Side-chain changes in a minibinder against an HPt domain protein

A glycine, with no side chain to cover its backbone, sits among the aspartates and glutamates of a helical site on the target, an HPt domain-containing protein from Paracoccaceae.

Target sequence: MNVMQHSDIIARKIAEIRPRFLAELSVRLDRFDVLRDQIDTVADPGPLLDELMQGAHRNSGLAATLGFHELGQLSHRAELAIRDHRATARPRPTSDLLDLIDDLLGEMALILQD

Starting minibinder, 64 residues: MEETERERRAKSLLEYIEYLIEKGGSGSSDRNKLERLFKRAFRLAENNPELSRYAYELYIRYLS

Structure prediction before any mutation:
């Protein structure tokens, strides 16, 4: 029988997507750690925050589908919080925003070590 | 997040932190990363006294 069942097709698709998502997440976390460290030292962290926002958006795309619900939630919250911060005239993120970014980075690290 | 899942994540994260401390030895370049991981671990462990004690003891060991 050459015909695959629908459940087999779905499971095969997820099995193909998951390793790629995790590989991309690993590269993104390395970049996020660099950006986060630079935020503490640069005069204008805005472009660094923009890059973090873009990466957080990418986390959200498949997180829920792959069962990474906390990652998806933190990524979405961080994306919106950065967007809102960037709409103000303030160059420095608040401690609350940095804490949220740090929580996101911690969750990414946890997923990659599990 | 349910309490059981929160505790599981806290334990997994603390075990990972302990591995990083042991692997890094002296001169680890990942100090800022470890501080961020400790921050999340303390938050995840905050309602579990045993995990909070583990986090605290690990952090004191890391600082020494």
């Amino acid at each position: 029988m050459n015909v695959m069942q629908h459940s087999d097709i779905i499971a095969r698709k997820i099995a193909e997507i998951r390793p790629r998502f995790l590989a991309e997440l690993s590269v993104r976390l390395d970049r996020f750690d660099v950006l986060r460290d630079q935020i503490d030292t640069v005069a204008d962290p805005g472009p660094l925050l923009d890059e973090l926002m873009q990466g957080a958006h990418r986390n959200s795309g498949l997180a829920a589908t792959l069962g990474f619900h906390e990652l998806g939630q933190l990524s979405h919250r961080a994306e919106l919080a950065i967007r809102d911060h960037r709409a103000t005239a303030r160059p420095r993120p608040t401690s609350d925003l940095l804490d949220l970014i740090d929580d996101l980075l911690g969750e990414m690290a946890l997923i990659l070590q599990d | 997040m349910e309490e059981t899942e929160r505790e599981r994540r806290a334990k997994s994260l603390l075990e990972y932190i302990e591995y990083l401390i042991e692997k890094g030895g002296s001169g680890s370049s990942d100090r800022n990363k470890l501080e961020r991981l400790f921050k999340r671990a303390f938050r995840l462990a905050e309602n579990n006294p045993e995990l909070s004690r583990y986090a605290y003891e690990l952090y004191i060991r890391y600082l020494s």

All structures and binding outcomes here are computed, with no affinity measurement behind them. Each variant is made from and compared with the reference, the best design so far.

1. What does Y16L+F38I+R40Q do? Binder Tyr16 touches target Gln113, Phe38 has no lasting contact, and Arg40 forms salt bridges with target Glu70 and Glu107. Prediction: The variant should stabilize the complex and becomes the reference. Leu16 reaches target Ala109 and Leu110 as well as Gln113, while Gln40 gives up the bridges and rests against target Asp103. Better nonpolar packing may outweigh the lost charge pairs.

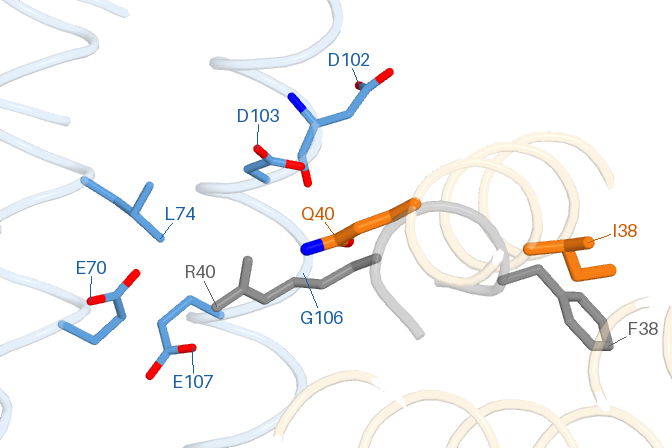
R40Q and F38I, old side chains gray and new ones orange, with target residues including Glu70, Asp103 and Glu107 in blue. Throughout, dashed lines are the polar contacts of just the one model drawn; the description keeps to bonds found in a majority of the models.

2. How does L13F+R36E fare? Binder Leu13 lies against target Leu110, and binder Arg36 pairs with target Asp37 and Asp102. Prediction: Strong destabilization is expected, with no reliable bound arrangement. Those aspartates probably repel glutamate, though phenylalanine's bulk may contribute.

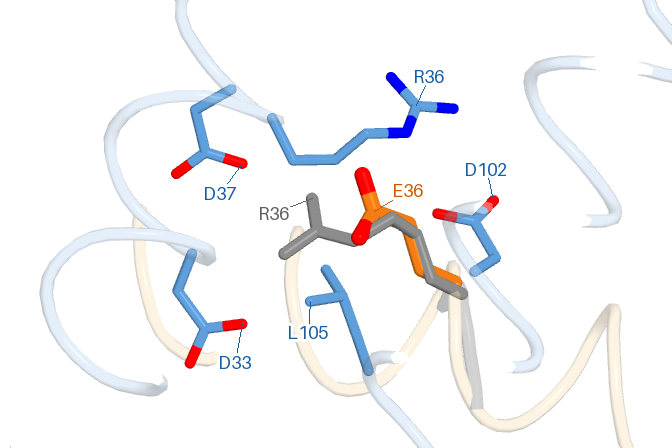
R36E overlaid on the reference pose, with target Asp33, Arg36, Asp37 and Asp102.

3. What follows from K11R+S29H+K33I? Binder Lys11 has no regular partner, Ser29 hydrogen-bonds to target Asp37, and Lys33 pairs with target Asp33. Prediction: These changes should greatly destabilize the complex, and the binder's placement becomes uncertain. Losing polar links to the aspartates is a plausible cause.

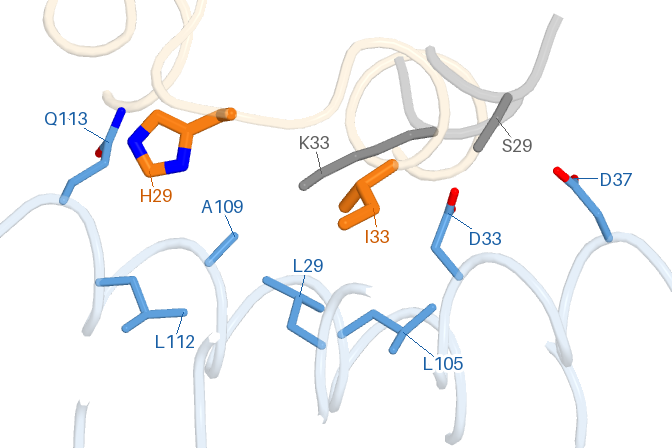
K33I and S29H, with target residues including Asp33 and Asp37.

4. Does L13I+L16M matter? On binder helix 1, Leu13 touches target Leu110, and Leu16 touches target Ala109, Leu110 and Gln113. Prediction: Modelled stability is essentially unchanged, so the reference stays. Both replacements keep the same partners, suggesting that this patch tolerates similarly sized nonpolar side chains.

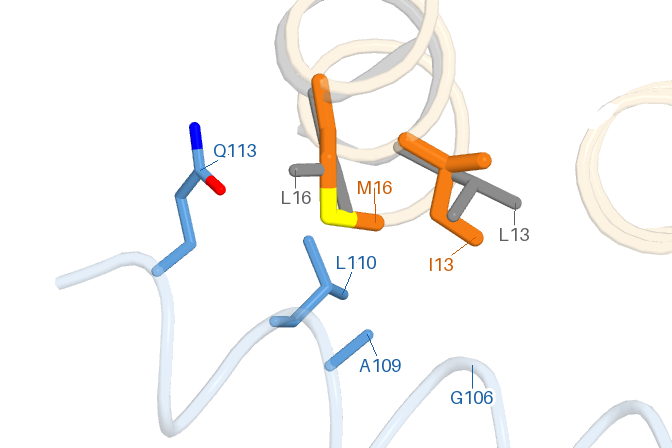
L16M and L13I, with target Ala109, Leu110 and Gln113.

5. What about L37N+Q40E? On binder helix 2, Leu37 grazes target Gly106 and Gln40 meets target Asp103. Prediction: The pair is expected to destabilize the complex severely, leaving no dependable pose. Glutamate would put negative charge beside an aspartate, and asparagine may weaken the helix.

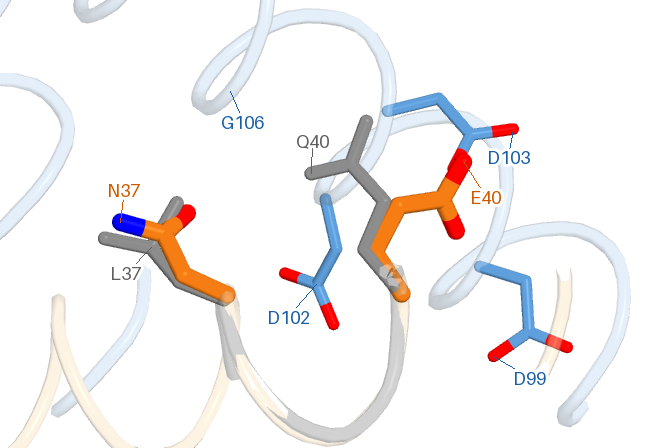
Q40E and L37N overlaid on the reference pose, with target Asp103 and Gly106.

6. What happens with K33L+L37D? Binder Lys33 forms a salt bridge with target Asp33, and Leu37 skims target Gly106. Prediction: The modelled complex is sharply destabilized, and its geometry is unclear. Removing a positive charge while adding a negative one likely suits this acidic surface poorly.

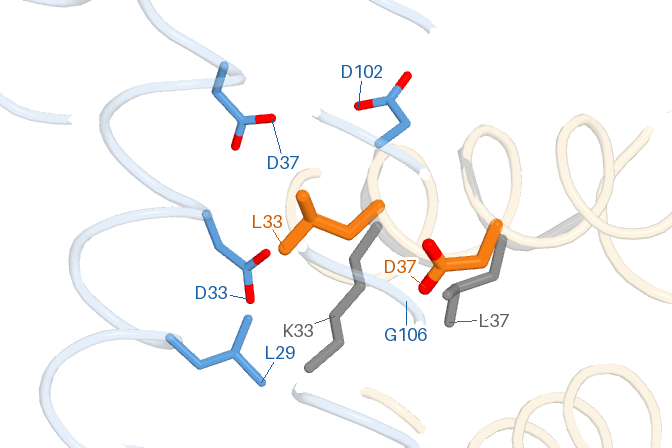
L37D and K33L overlaid on the reference pose, with target Asp33, Asp102 and Gly106.

7. How does N32K+R43K compare? Binder Asn32 brushes target Asp37, while Arg43 bridges target Asp99 and Asp103 and hydrogen-bonds to the Asp99 backbone. Prediction: A large destabilization is computed, without a trustworthy pose. Added positive charge is evidently not enough. Lysine may fail to reproduce arginine's branched bonding, although neither change is tested alone.

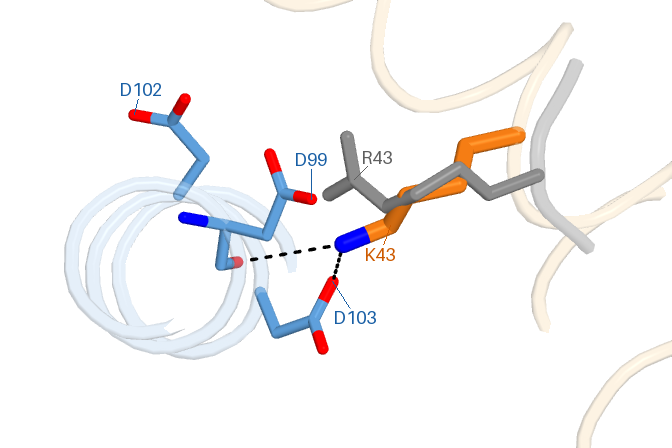
R43K, with target Asp99, Asp102 and Asp103.

8. What comes of S29F+L37Y+K39H? Binder Ser29 hydrogen-bonds to target Asp37, Leu37 just reaches target Gly106, and Lys39 now has no consistent partner. Prediction: Together they should stabilize the complex, and all are carried forward. Tyr37 lies over target Gly106 and Ala109, whereas Phe29 and His39 make no lasting contact. The tyrosine ring may fill the space those small residues leave.

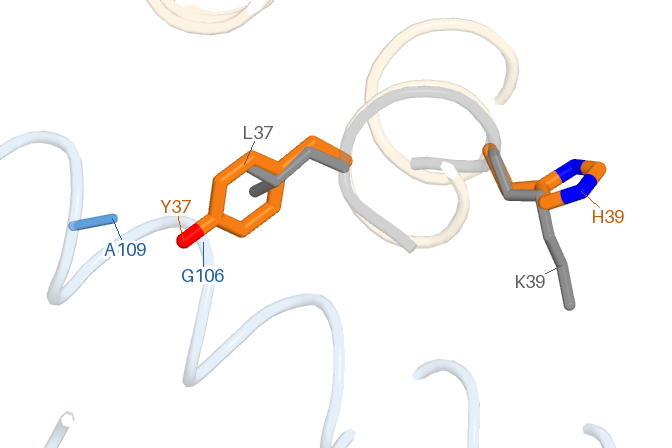
L37Y and K39H, with target Gly106 and Ala109.

9. What is the effect of R9H+I60R? Binder Arg9 pairs with target Glu107 and touches Glu70 and Leu110, while Ile60, on binder helix 3, has no regular target contact. Prediction: The variant is expected to destabilize the complex heavily and cannot be placed with confidence. Histidine, shorter and mostly neutral, probably cannot sustain the salt bridge.

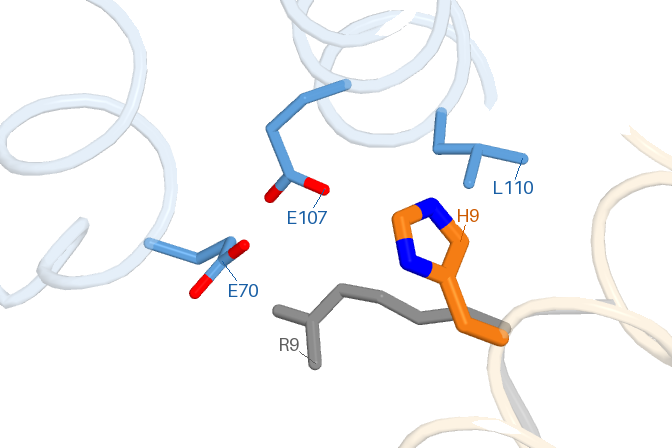
R9H, with target Glu70, Glu107 and Leu110.

10. And R9H+Q40K+R43K? Binder Arg9 pairs with target Glu107, Gln40 hydrogen-bonds to the target's Asp103 backbone, and Arg43 bridges target Asp99 and Asp103. Prediction: Major destabilization is modelled, and no clear pose emerges. R9H and R43K each recur from earlier losses, which hints that the arginines matter without isolating either.

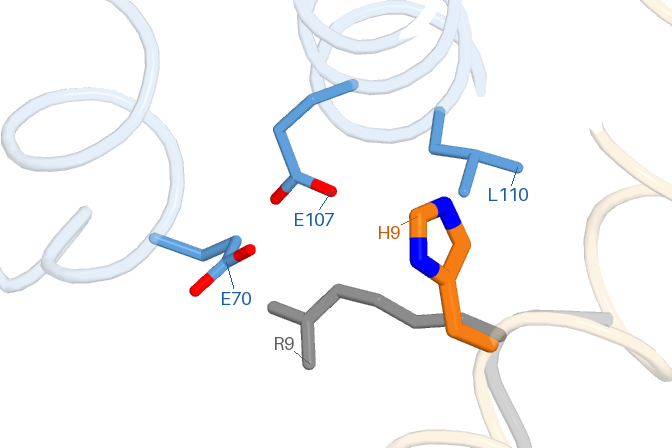
R9H overlaid on the reference pose, with target Glu70, Glu107 and Leu110.

11. Where does Q40E+R43M lead? Binder Gln40 and Arg43 both engage target Asp103, and Arg43 also holds target Asp99. Prediction: This should strongly destabilize the complex, with the bound geometry unresolved. The likely trouble is an acid arriving among aspartates just as a compensating positive charge leaves.

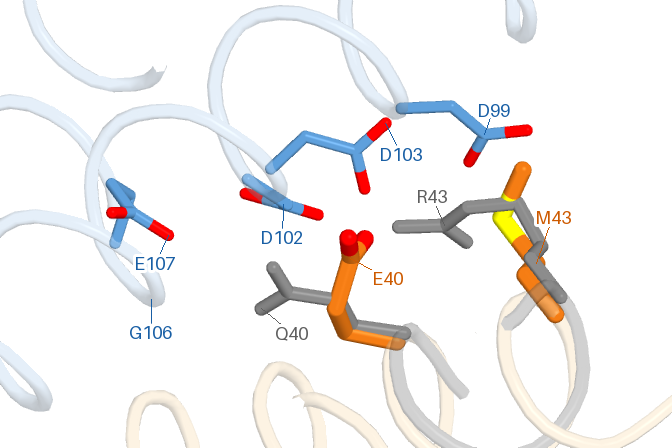
R43M and Q40E overlaid on the reference pose, with target Asp99, Asp102 and Asp103.

12. What does E22D+A41V do? Neither binder Glu22 nor Ala41 is in sustained contact with the target. Prediction: The pair is computed to stabilize the complex and joins the reference. The new residues also lack target partners, and binder Met1 leaves target Glu70. The contacts do not explain the gain.

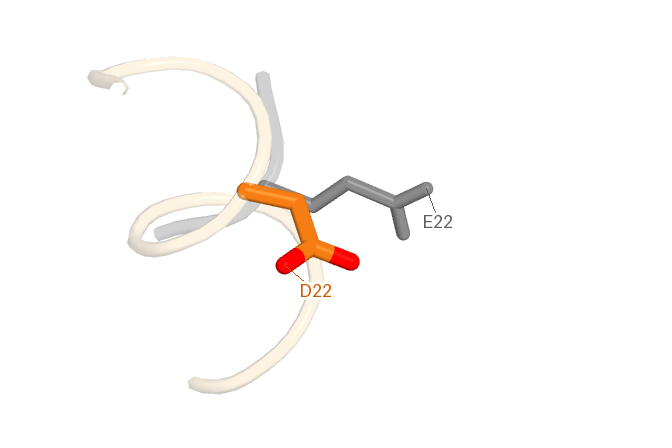
E22D, with no target residue near enough to draw.

13. How does L13E+L16F+Q40E turn out? Binder Leu13 touches target Leu110, Leu16 meets target Ala109 and Gln113, and Gln40 bonds to the target's Asp103 backbone. Prediction: The complex is expected to be greatly destabilized, with no credible placement. Glutamate seems ill suited beside either leucine or aspartate, and Phe16 may add to the cost.

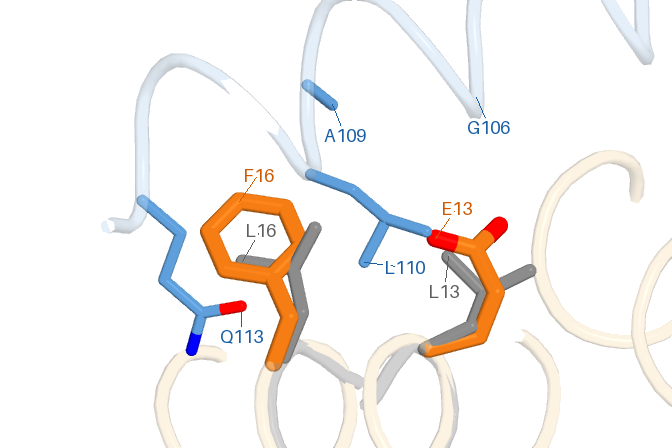
L16F and L13E overlaid on the reference pose, with target Ala109, Leu110 and Gln113.

14. What about R9L+L13M? Binder Arg9 pairs with target Glu107, and both it and Leu13 touch target Leu110. Prediction: The changes should destabilize the complex. Leu9 only grazes target Glu107 and Leu110, Met13 reaches target Gly106 and Leu110, and binder Tyr37 and Gln40 lose target Gly106 and Asp103, respectively. Methionine's packing apparently cannot offset these losses and the missing salt bridge.

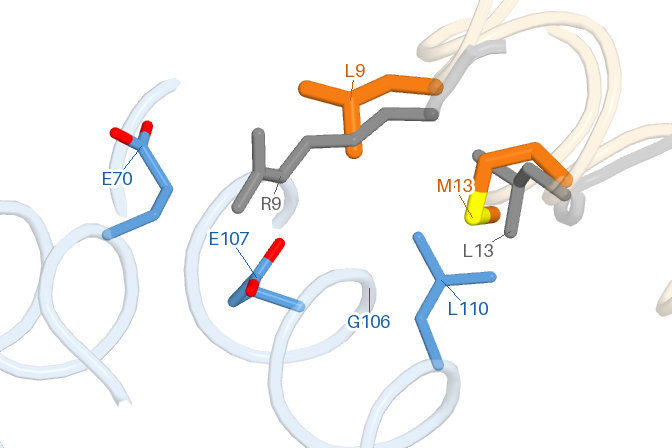
R9L and L13M, with target Gly106, Glu107 and Leu110.

15. Does G27T+S28Q matter? Binder Gly27, in a loop, and Ser28, at the start of helix 2, have no persistent target contacts. Prediction: The variant is expected to stabilize the complex and becomes the reference. Neither new residue engages the target, but binder Phe29 settles against target Asp33, Val34 and Asp37. Target Asp37 is no longer close to the like-charged binder Asp30, though it loses its bridge to binder Arg36. A reshaped loop may be responsible.

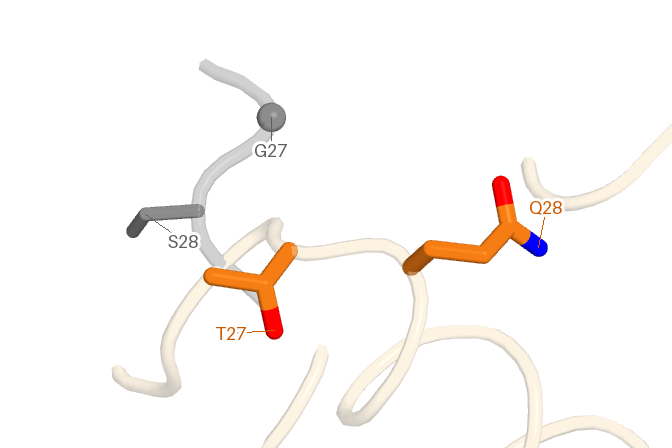
G27T and S28Q, with the earlier binder overlaid on the new pose and no target residue near enough to draw.

16. What happens with L16F+F29Y? Binder Leu16 touches target Ala109 and Gln113, and Phe29 covers target Asp33, Val34 and Asp37. Prediction: A large destabilization is computed. Both new rings keep those partners, but binder Tyr37 trades target Ala109 for Leu105 and a hydrogen bond to Asp33, and binder Gln40 loses target Asp103. Extra bulk may shift the binder across the site.

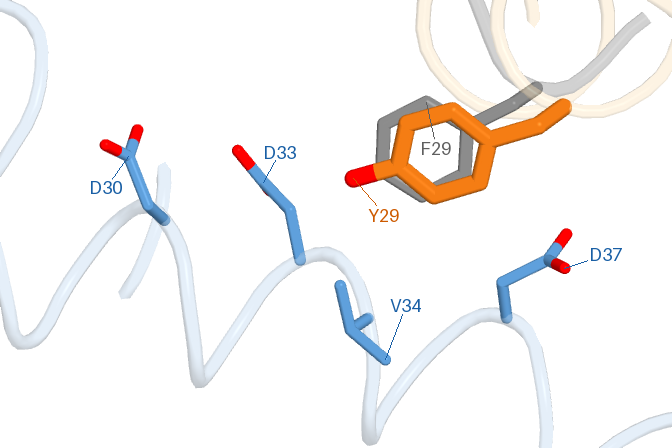
F29Y, with target Asp30, Asp33, Val34 and Asp37.

The best design is variant 15, which carries Y16L+E22D+G27T+S28Q+S29F+L37Y+F38I+K39H+R40Q+A41V. It is predicted to form a far more stable complex than the start, with a confidently modelled interface.

Final sequence: MEETERERRAKSLLELIEYLIDKGGSTQFDRNKLERYIHQVFRLAENNPELSRYAYELYIRYLS

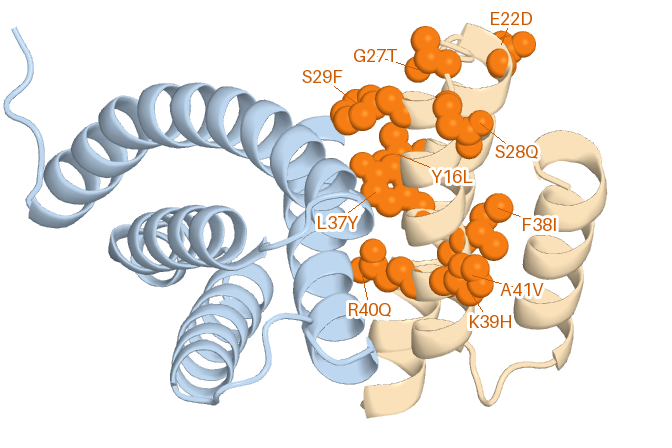
The final complex, target pale blue and binder pale orange, with side chains that differ from the start as orange spheres.

What does this target want from a binder? The predictions favor positive side chains that meet its acids: binder Arg9 at target Glu107, Lys33 at target Asp33, Arg36 at target Asp102, and Arg43 at target Asp99 and Asp103. Neutral amides at binder positions 32 and 40 add hydrogen bonds to target Asp37 and the Asp103 backbone.

They also favor medium-sized nonpolar residues at binder positions 13 and 16, tyrosine at 37 over target Gly106, and phenylalanine at 29 beside target Val34. They disfavor acids at binder positions 13, 36, 37 and 40, replacing Arg9 or Arg43, and enlarging positions 16 and 29 together. Every variant combines changes, so each single-position preference remains an inference.